A minibinder against an ASCH domain-containing protein

The starting design is a 67-residue minibinder with three helices, modelled against an ASCH domain-containing protein from Actinomycetes.

Target sequence: MPRLMSVSLTEAAVVARTKTVTRRMGWLNLKDGDRLTLCRKVMGRKKGEPLVRIVDVEIVSVRREPLWLITPPEVAREGFPDWSPATFIEFFCASHKGCLPDSLVTRIEWRYIETDRQDNAQ

Starting binder: QPLSPLELNKRLLKWRIKRAKDPKDMREVFKEYKKSGIVKTYKDHLKMTKDKIEQLREELKKLEAAQ

Predicted complex (target, then binder):
Amino acid sequence: MPRLMSVSLTEAAVVARTKTVTRRMGWLNLKDGDRLTLCRKVMGRKKGEPLVRIVDVEIVSVRREPLWLITPPEVAREGFPDWSPATFIEFFCASHKGCLPDSLVTRIEWRYIETDRQDNAQ
Amino acid sequence: QPLSPLELNKRLLKWRIKRAKDPKDMREVFKEYKKSGIVKTYKDHLKMTKDKIEQLREELKKLEAAQ
Repeated sequence: MPRLMSVSLTEAAVVARTKTVTRRMGWLNLKDGDRLTLCRKVMGRKKGEPLVRIVDVEIVSVRREPLWLITPPEVAREGFPDWSPATFIEFFCASHKGCLPDSLVTRIEWRYIETDRQDNAQ
Repeated sequence: QPLSPLELNKRLLKWRIKRAKDPKDMREVFKEYKKSGIVKTYKDHLKMTKDKIEQLREELKKLEAAQ
């Protein structure tokens, strides 16, 4: 069963399939070829709030790298097409206690797994 | 008032320099880089960090001169 990942802040970009990269402090055991289910919110749901699964993805690249290496195209692929790298880095560090520009983050890249009917040779 | 892209870049460079010079942050970053194999010793980490700070200072000078 694929692991679940919250994408609440970037849900619209996931629905649009424009988000293809995410940076996280953890996920150290993730490997190329692994699958994730992207969800609205995995933890901290209110009473009666269901787990909302959005889409499955397959990991095509995982690496550890300093946060500051993020480039303008990658900020857009993170789901923030109007942000600069500076804005992203400041936001990321404000959102993760102890994270610095030089801190290592797990850079995760995925492709979307669409639930399409396969054409069967009839 | 939103900062221009130039002003945002200057702010980021200044902040990166400040954090890279902080002794506590330098030790914490070293632990991560050693665990990940980027550096082997604290001496190597120090040299890499000082070189990076110098590069950031030069980049900041270039942005300030473009004003």

The binder's first helix lays L12 against target A86 and I89 and pairs R11 with target E90, while its W15 and R16 reach target P101. From the second helix, E32 and Y33 hydrogen-bond to the target backbone at L104 and D102, respectively. The third helix contributes K52, which forms a salt bridge with target D102.

All structures and effects on binding here are computed rather than measured, and each outcome reflects how a structure prediction model judges the interface. Every variant is built on and compared with the parent, the best design up to that point.

Does K52→Y improve binding, or is it a liability?

Prediction: It is a serious liability. The parent's lysine offers a positive charge to target D102, whereas tyrosine is neutral, broader and stiffer. The variant cannot be placed reliably on the target, so it is unclear which of those differences matters.

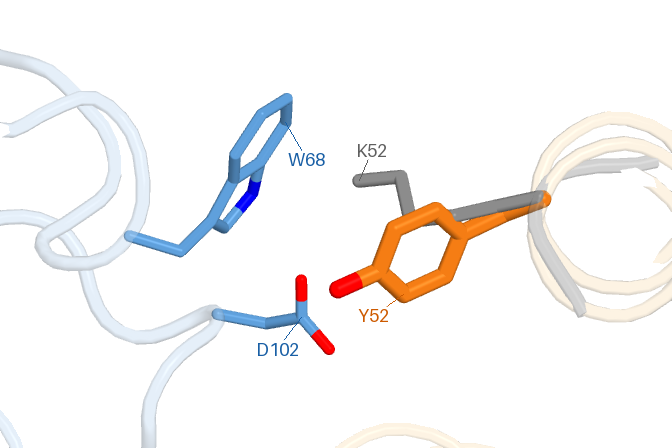
K52→Y overlaid on the parent's pose, with the old side chain gray, the new one orange, and target W68 and D102 blue. Here and below, any dashes link polar atoms that lie close in one sampled model; the text goes by what most predictions agree on, which may be fewer bonds.

Does L8→A hurt binding?

Prediction: No, it helps, and this variant becomes the parent. On the first helix, leucine only grazes target S84, A86 and T87. Alanine grazes these and target E90, while binder R19 loses its contact with target L100. A small side chain may let the two proteins' helices sit together more easily, though the contacts show little to confirm it.

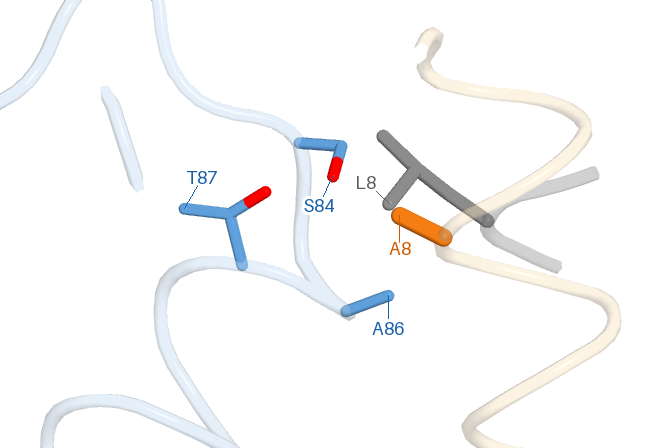
L8→A beside target S84, A86 and T87.

With A8 in place, is it correct to say that the K52→Y variant outperforms the parent?

Prediction: No, it underperforms by a wide margin. In this parent, binder K52 merely brushes target W68, yet tyrosine again leaves the binder without a dependable pose. Loss of a salt bridge therefore cannot explain both results.

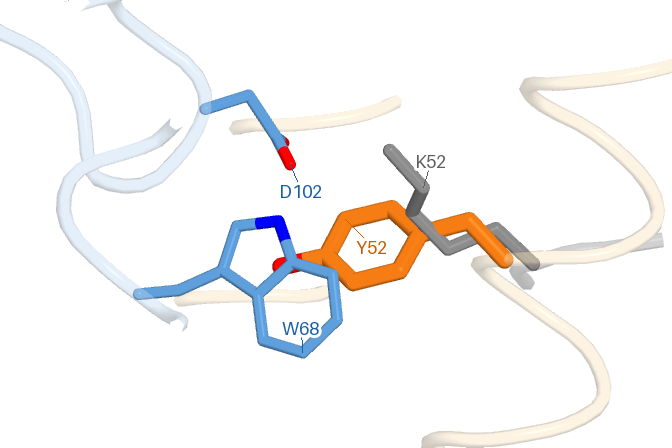
K52→Y overlaid on the parent's pose, near target W68 and D102.

What is the net effect on binding of E32→T?

Prediction: A net loss. Glutamate reaches from the second helix to lie against target L104 and hydrogen-bond to its backbone. Threonine hardly meets that residue, probably because it is too short to span the gap to the target's strand.

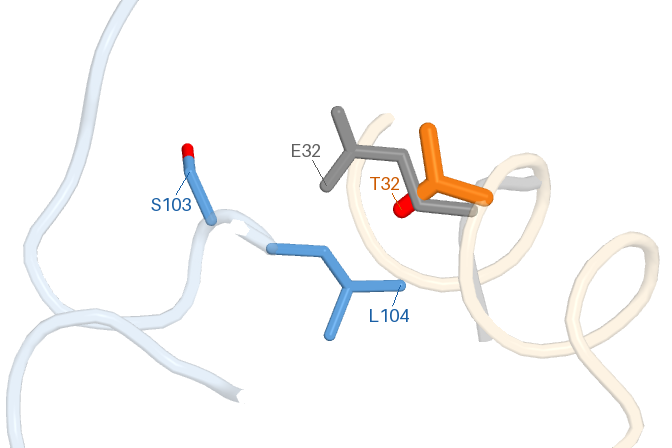
E32→T beside target S103 and L104.

Is L12→V harmful or helpful to the complex?

Prediction: Harmful. Leucine rests on A86 and I89, a hydrophobic patch on a target helix. Valine keeps A86 and picks up target E90 but loses I89. The shorter side chain seems to trade a well-matched nonpolar partner for a charged one.

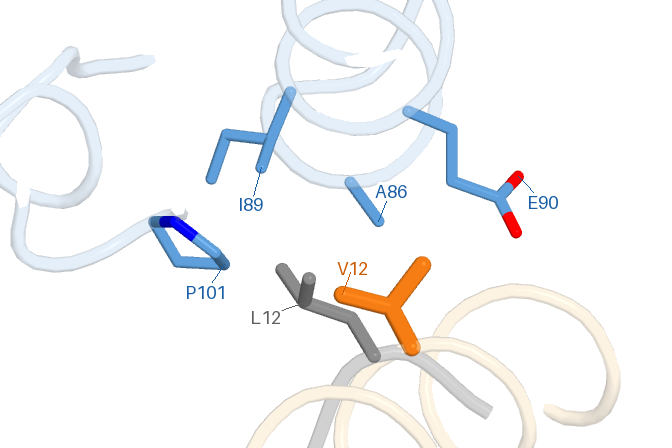
L12→V among target A86, I89, E90 and P101.

Does R16→K improve binding, or is it a liability?

Prediction: It is a major liability. In the parent, this first-helix arginine lies against target W68 and P101 and forms a salt bridge with target D102. Lysine keeps the charge, but no convincing pose emerges. Arginine's flat tip, with several hydrogen-bond donors, may supply a fit that charge alone cannot.

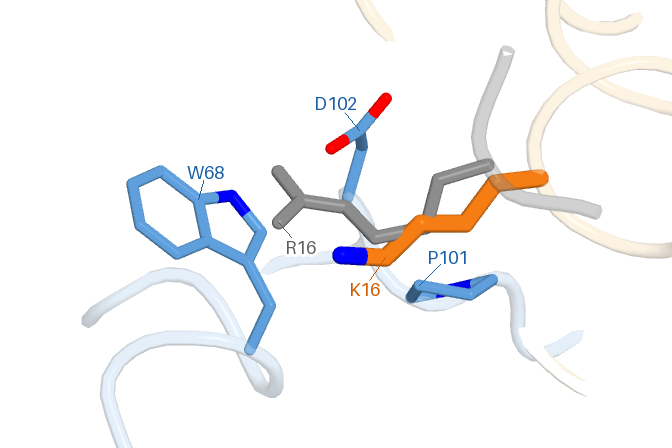
R16→K near target W68, P101 and D102.

Does R11→P hurt binding?

Prediction: Yes, severely. The mutation removes the arginine that pairs with target E90, and the binder's placement becomes uncertain. Proline also lacks the backbone hydrogen that a helix uses for bonding, so the cause could be the lost charge, a disturbed first helix, or both.

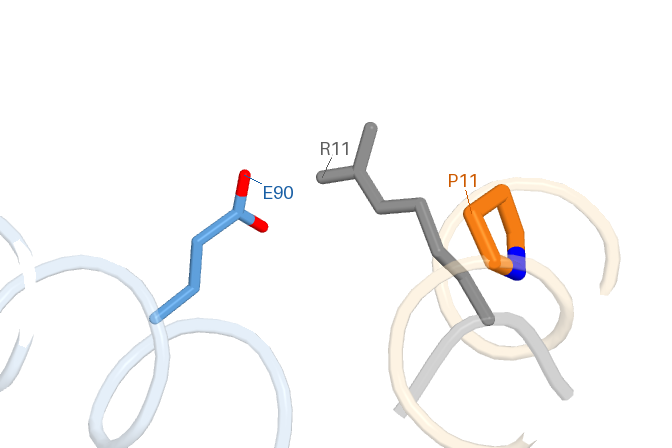
R11→P beside target E90.

Does the variant combining L12→Y and S36→M outperform the parent?

Prediction: No, it underperforms. Tyrosine keeps leucine's contacts with target A86 and I89 and adds E90. On the second helix, methionine lies against target R64 and L104, where serine only skims L104, and binder W15 gains target I89. These added contacts do not explain the loss, and neither mutation can be singled out.

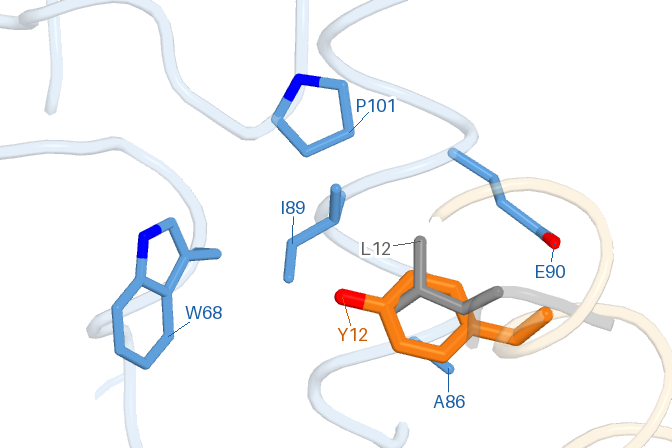
L12→Y among target W68, A86, I89, E90 and P101.

What is the net effect on binding of Y33→H?

Prediction: A large net loss. The second-helix tyrosine leans on target L104 and hydrogen-bonds to the backbone of target D102. With histidine, the model finds no trustworthy arrangement. The shorter ring may be unable to make that bond from where this parent sits.

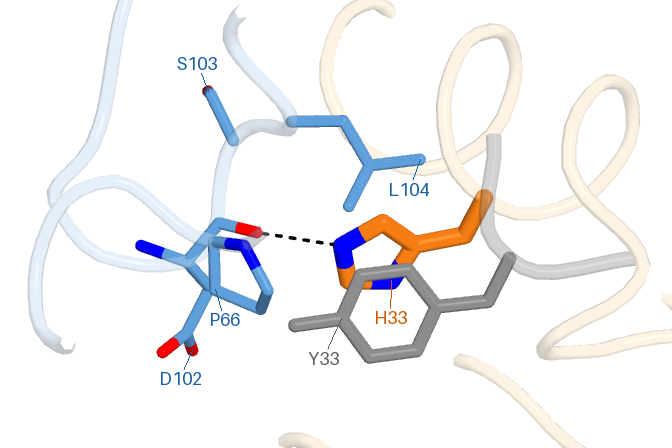
Y33→H near target P66, D102, S103 and L104.

Is Y33→F harmful or helpful to the complex?

Prediction: Very harmful. Phenylalanine preserves the ring and removes only the hydroxyl, yet the binder has no settled position. This suggests that the hydrogen bond to the backbone of target D102 matters, and that a ring to cover target L104 is not enough.

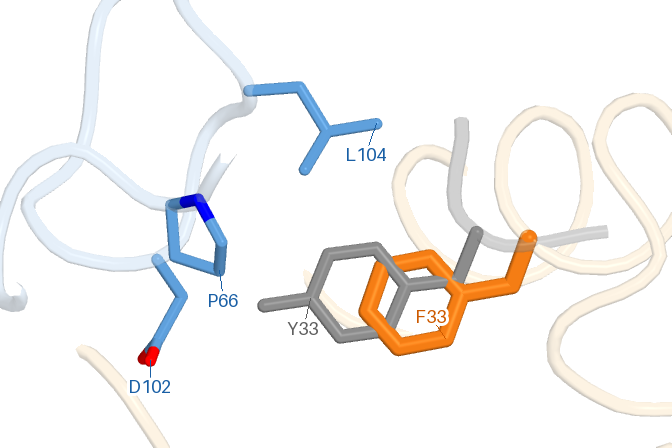
Y33→F overlaid on the parent's pose, near target P66, D102 and L104.

Do E28→K and Y33→H together improve binding, or are they a liability?

Prediction: They improve it greatly, and both are carried forward. The binder shifts its pose. Histidine retains tyrosine's backbone bond to target D102 and its contact with L104, and also presses against target P66 and D102. Near the binder's N-terminus, P2 gains target W83, while L3 meets target E90 and hydrogen-bonds through its backbone to target T87. In exchange, binder W15, R16 and D25 let go of target C93, P101 and L100, respectively.

Since Y33→H alone fares badly on the same parent, E28→K makes the difference in this pairing, although it is not tested alone. Neither glutamate nor lysine at this second-helix position touches the target steadily, so the contacts do not explain how. The charge reversal may favor the new pose indirectly.

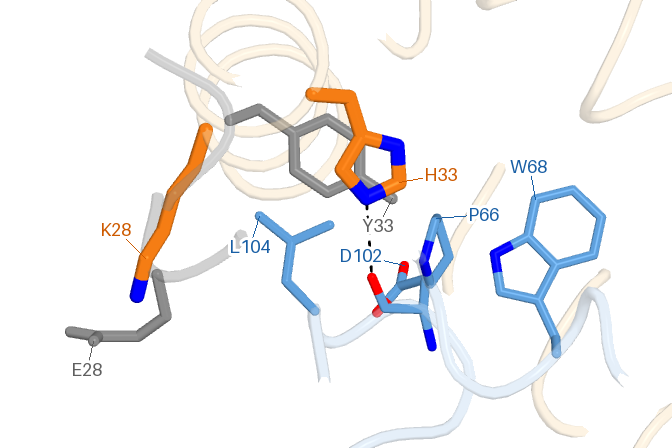
Y33→H and E28→K, with target P66, W68, D102 and L104.

Does the pair L3→K and R19→W hurt binding?

Prediction: Yes, badly. In the parent, binder L3 engages target T87 and E90, and R19 on the first helix forms a salt bridge with target D102. The variant swaps a nonpolar side chain for a charge at one site and a charge for a bulky ring at the other. No reliable pose results, and either change could be responsible.

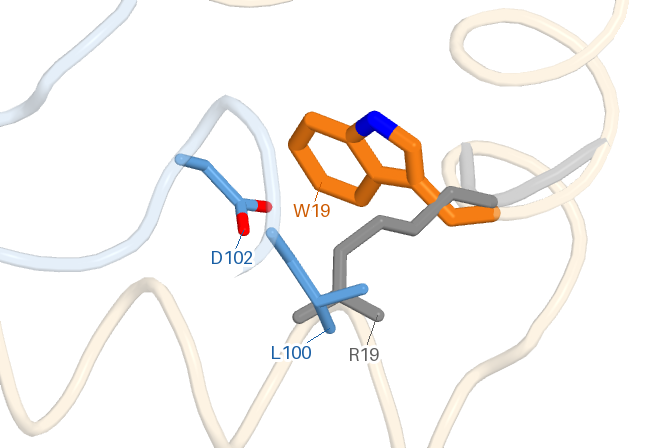
R19→W overlaid on the parent's pose, near target L100 and D102.

With K28 and H33 in place, is it correct to say that the K52→Y variant outperforms the parent?

Prediction: Yes, it does, and it becomes the new parent. Lysine here lies against target W68 and hydrogen-bonds to its backbone. Tyrosine gives up the bond but keeps the contact, plausibly because its ring suits tryptophan's broad surface in the shifted pose. The same mutation does very poorly on two earlier parents, so its value depends on the surrounding design.

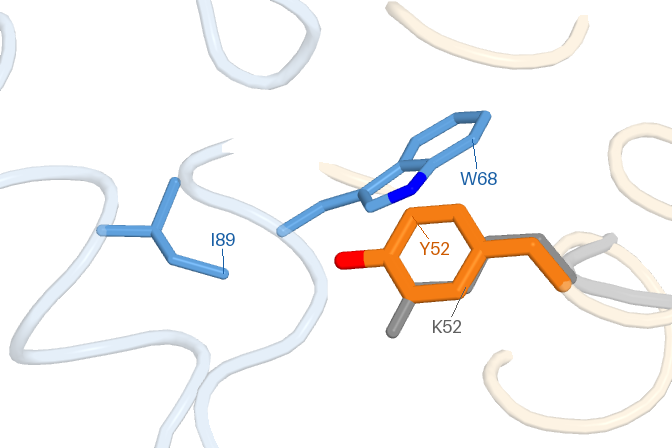
K52→Y near target W68 and I89.

What is the net effect on binding of I38→M?

Prediction: Essentially none, so the parent keeps I38. From a binder loop, isoleucine and methionine both rest against target E65 and P66. Either nonpolar side chain appears able to cover this stretch of strand.

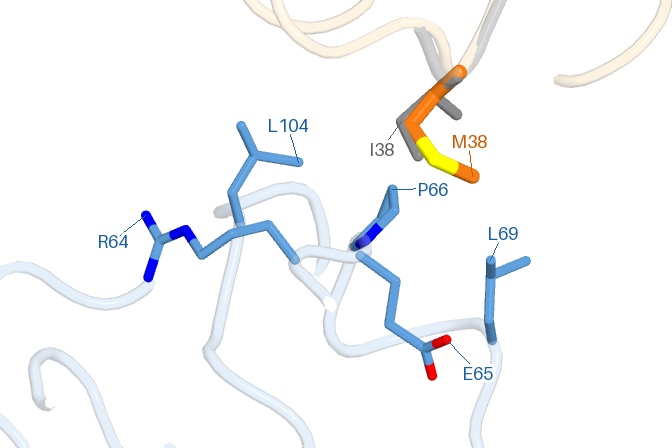
I38→M near target R64, E65, P66, L69 and L104.

Is the combination of A8→T and E32→F harmful or helpful to the complex?

Prediction: Very harmful. In this parent, binder A8 sits against target A86 and T87, while binder E32 only brushes target L104. Threonine could crowd the target helix, or phenylalanine could be too bulky beside the strand. The variant has no clear placement, and the two effects cannot be separated.

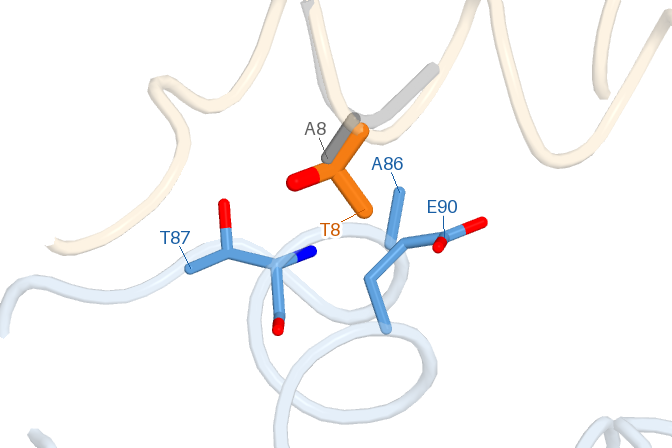
A8→T overlaid on the parent's pose, near target A86, T87 and E90.

Does P5→A improve binding, or is it a liability?

Prediction: It is a severe liability. Proline, near the beginning of the first helix, rests on target S84, and with alanine the binder no longer docks convincingly. Proline is well tolerated in a helix's first turn, and its rigid ring may both supply contact surface and orient the binder's N-terminal loop.

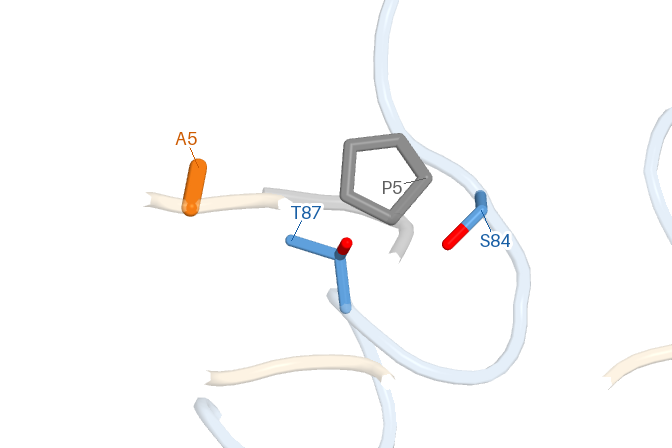
P5→A overlaid on the parent's pose, near target S84 and T87.

Does L12→F hurt binding?

Prediction: Yes, a great deal. Leucine now nestles among target A86, I89 and P101. Phenylalanine is also hydrophobic, but it yields no dependable pose. Its wide, rigid ring probably fits poorly between the target's helix and loop.

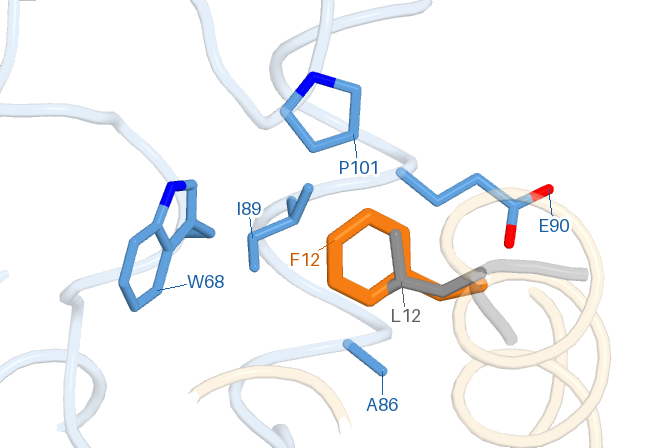
L12→F among target W68, A86, I89, E90 and P101.

Does the I38→E variant outperform the parent?

Prediction: No, it underperforms. Glutamate keeps the loop's contact with target P66 but loses target E65, and a new contact between binder S36 and target L104 does not compensate. Repulsion between the two glutamates is a likely reason, consistent with uncharged methionine being tolerated here.

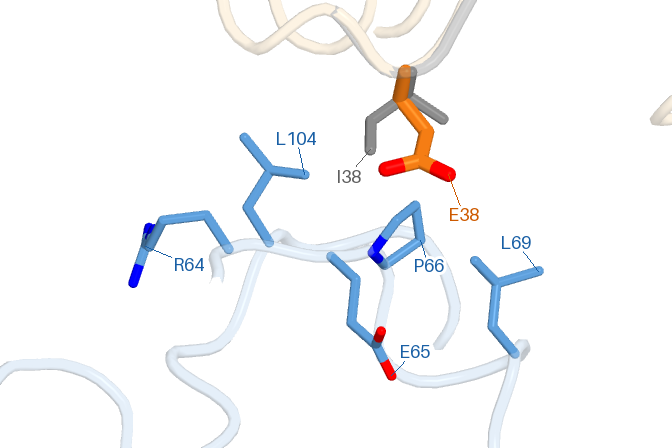
I38→E near target R64, E65, P66, L69 and L104.

What is the net effect on binding of L12→V in the current parent?

Prediction: A large net loss. Leucine spans target A86, I89 and P101, whereas valine leaves the binder's position unresolved. With valine unfavorable in both poses and phenylalanine unfavorable in this one, the site seems to select for leucine's particular length and shape.

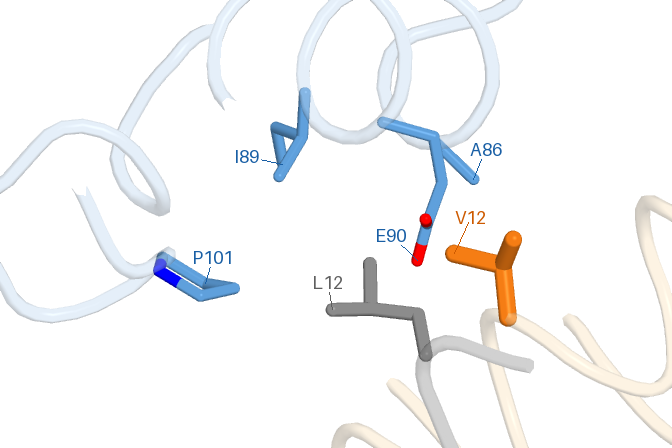
L12→V overlaid on the parent's pose, near target A86, I89, E90 and P101.

The best design overall carries L8→A, E28→K, Y33→H and K52→Y. It is predicted to bind far better than the start, and its interface is modelled with confidence.

Final binder: QPLSPLEANKRLLKWRIKRAKDPKDMRKVFKEHKKSGIVKTYKDHLKMTKDYIEQLREELKKLEAAQ

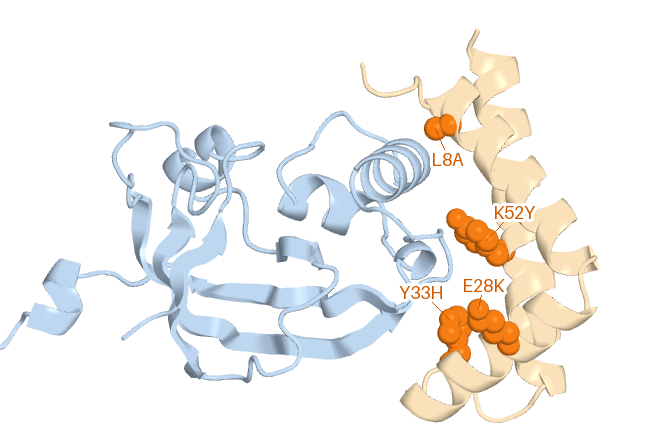
The whole final complex, with the target pale blue, the binder pale orange, and side chains that differ from the start as orange spheres.

Along the target helix bearing A86, T87, I89 and E90, the predictions favor a closely fitted binder helix, with a small alanine at position 8, leucine at 12, and arginine at 11 to pair with E90. Proline at binder position 5 is favored against target S84, and binder P2 and L3 extend the interface to target W83, T87 and E90.

At the target loop bearing P101 and D102, where binder W15 and V29 add contact surface, they favor arginine at 16 and a ring at 33 that can hydrogen-bond to the target backbone. Histidine does best there, but only in the company of K28. In that setting, tyrosine at 52 suits target W68, and isoleucine or methionine at 38 suits target E65 and P66.

The predictions advise against valine or aromatic rings at binder position 12, proline at 11, alanine at 5, lysine at 16, phenylalanine at 33 and a negative charge at 38, and against shortening E32 while it bonds to the target backbone. Even conservative swaps can be costly on this surface, and a preference seen in one pose is worth testing again when the pose changes.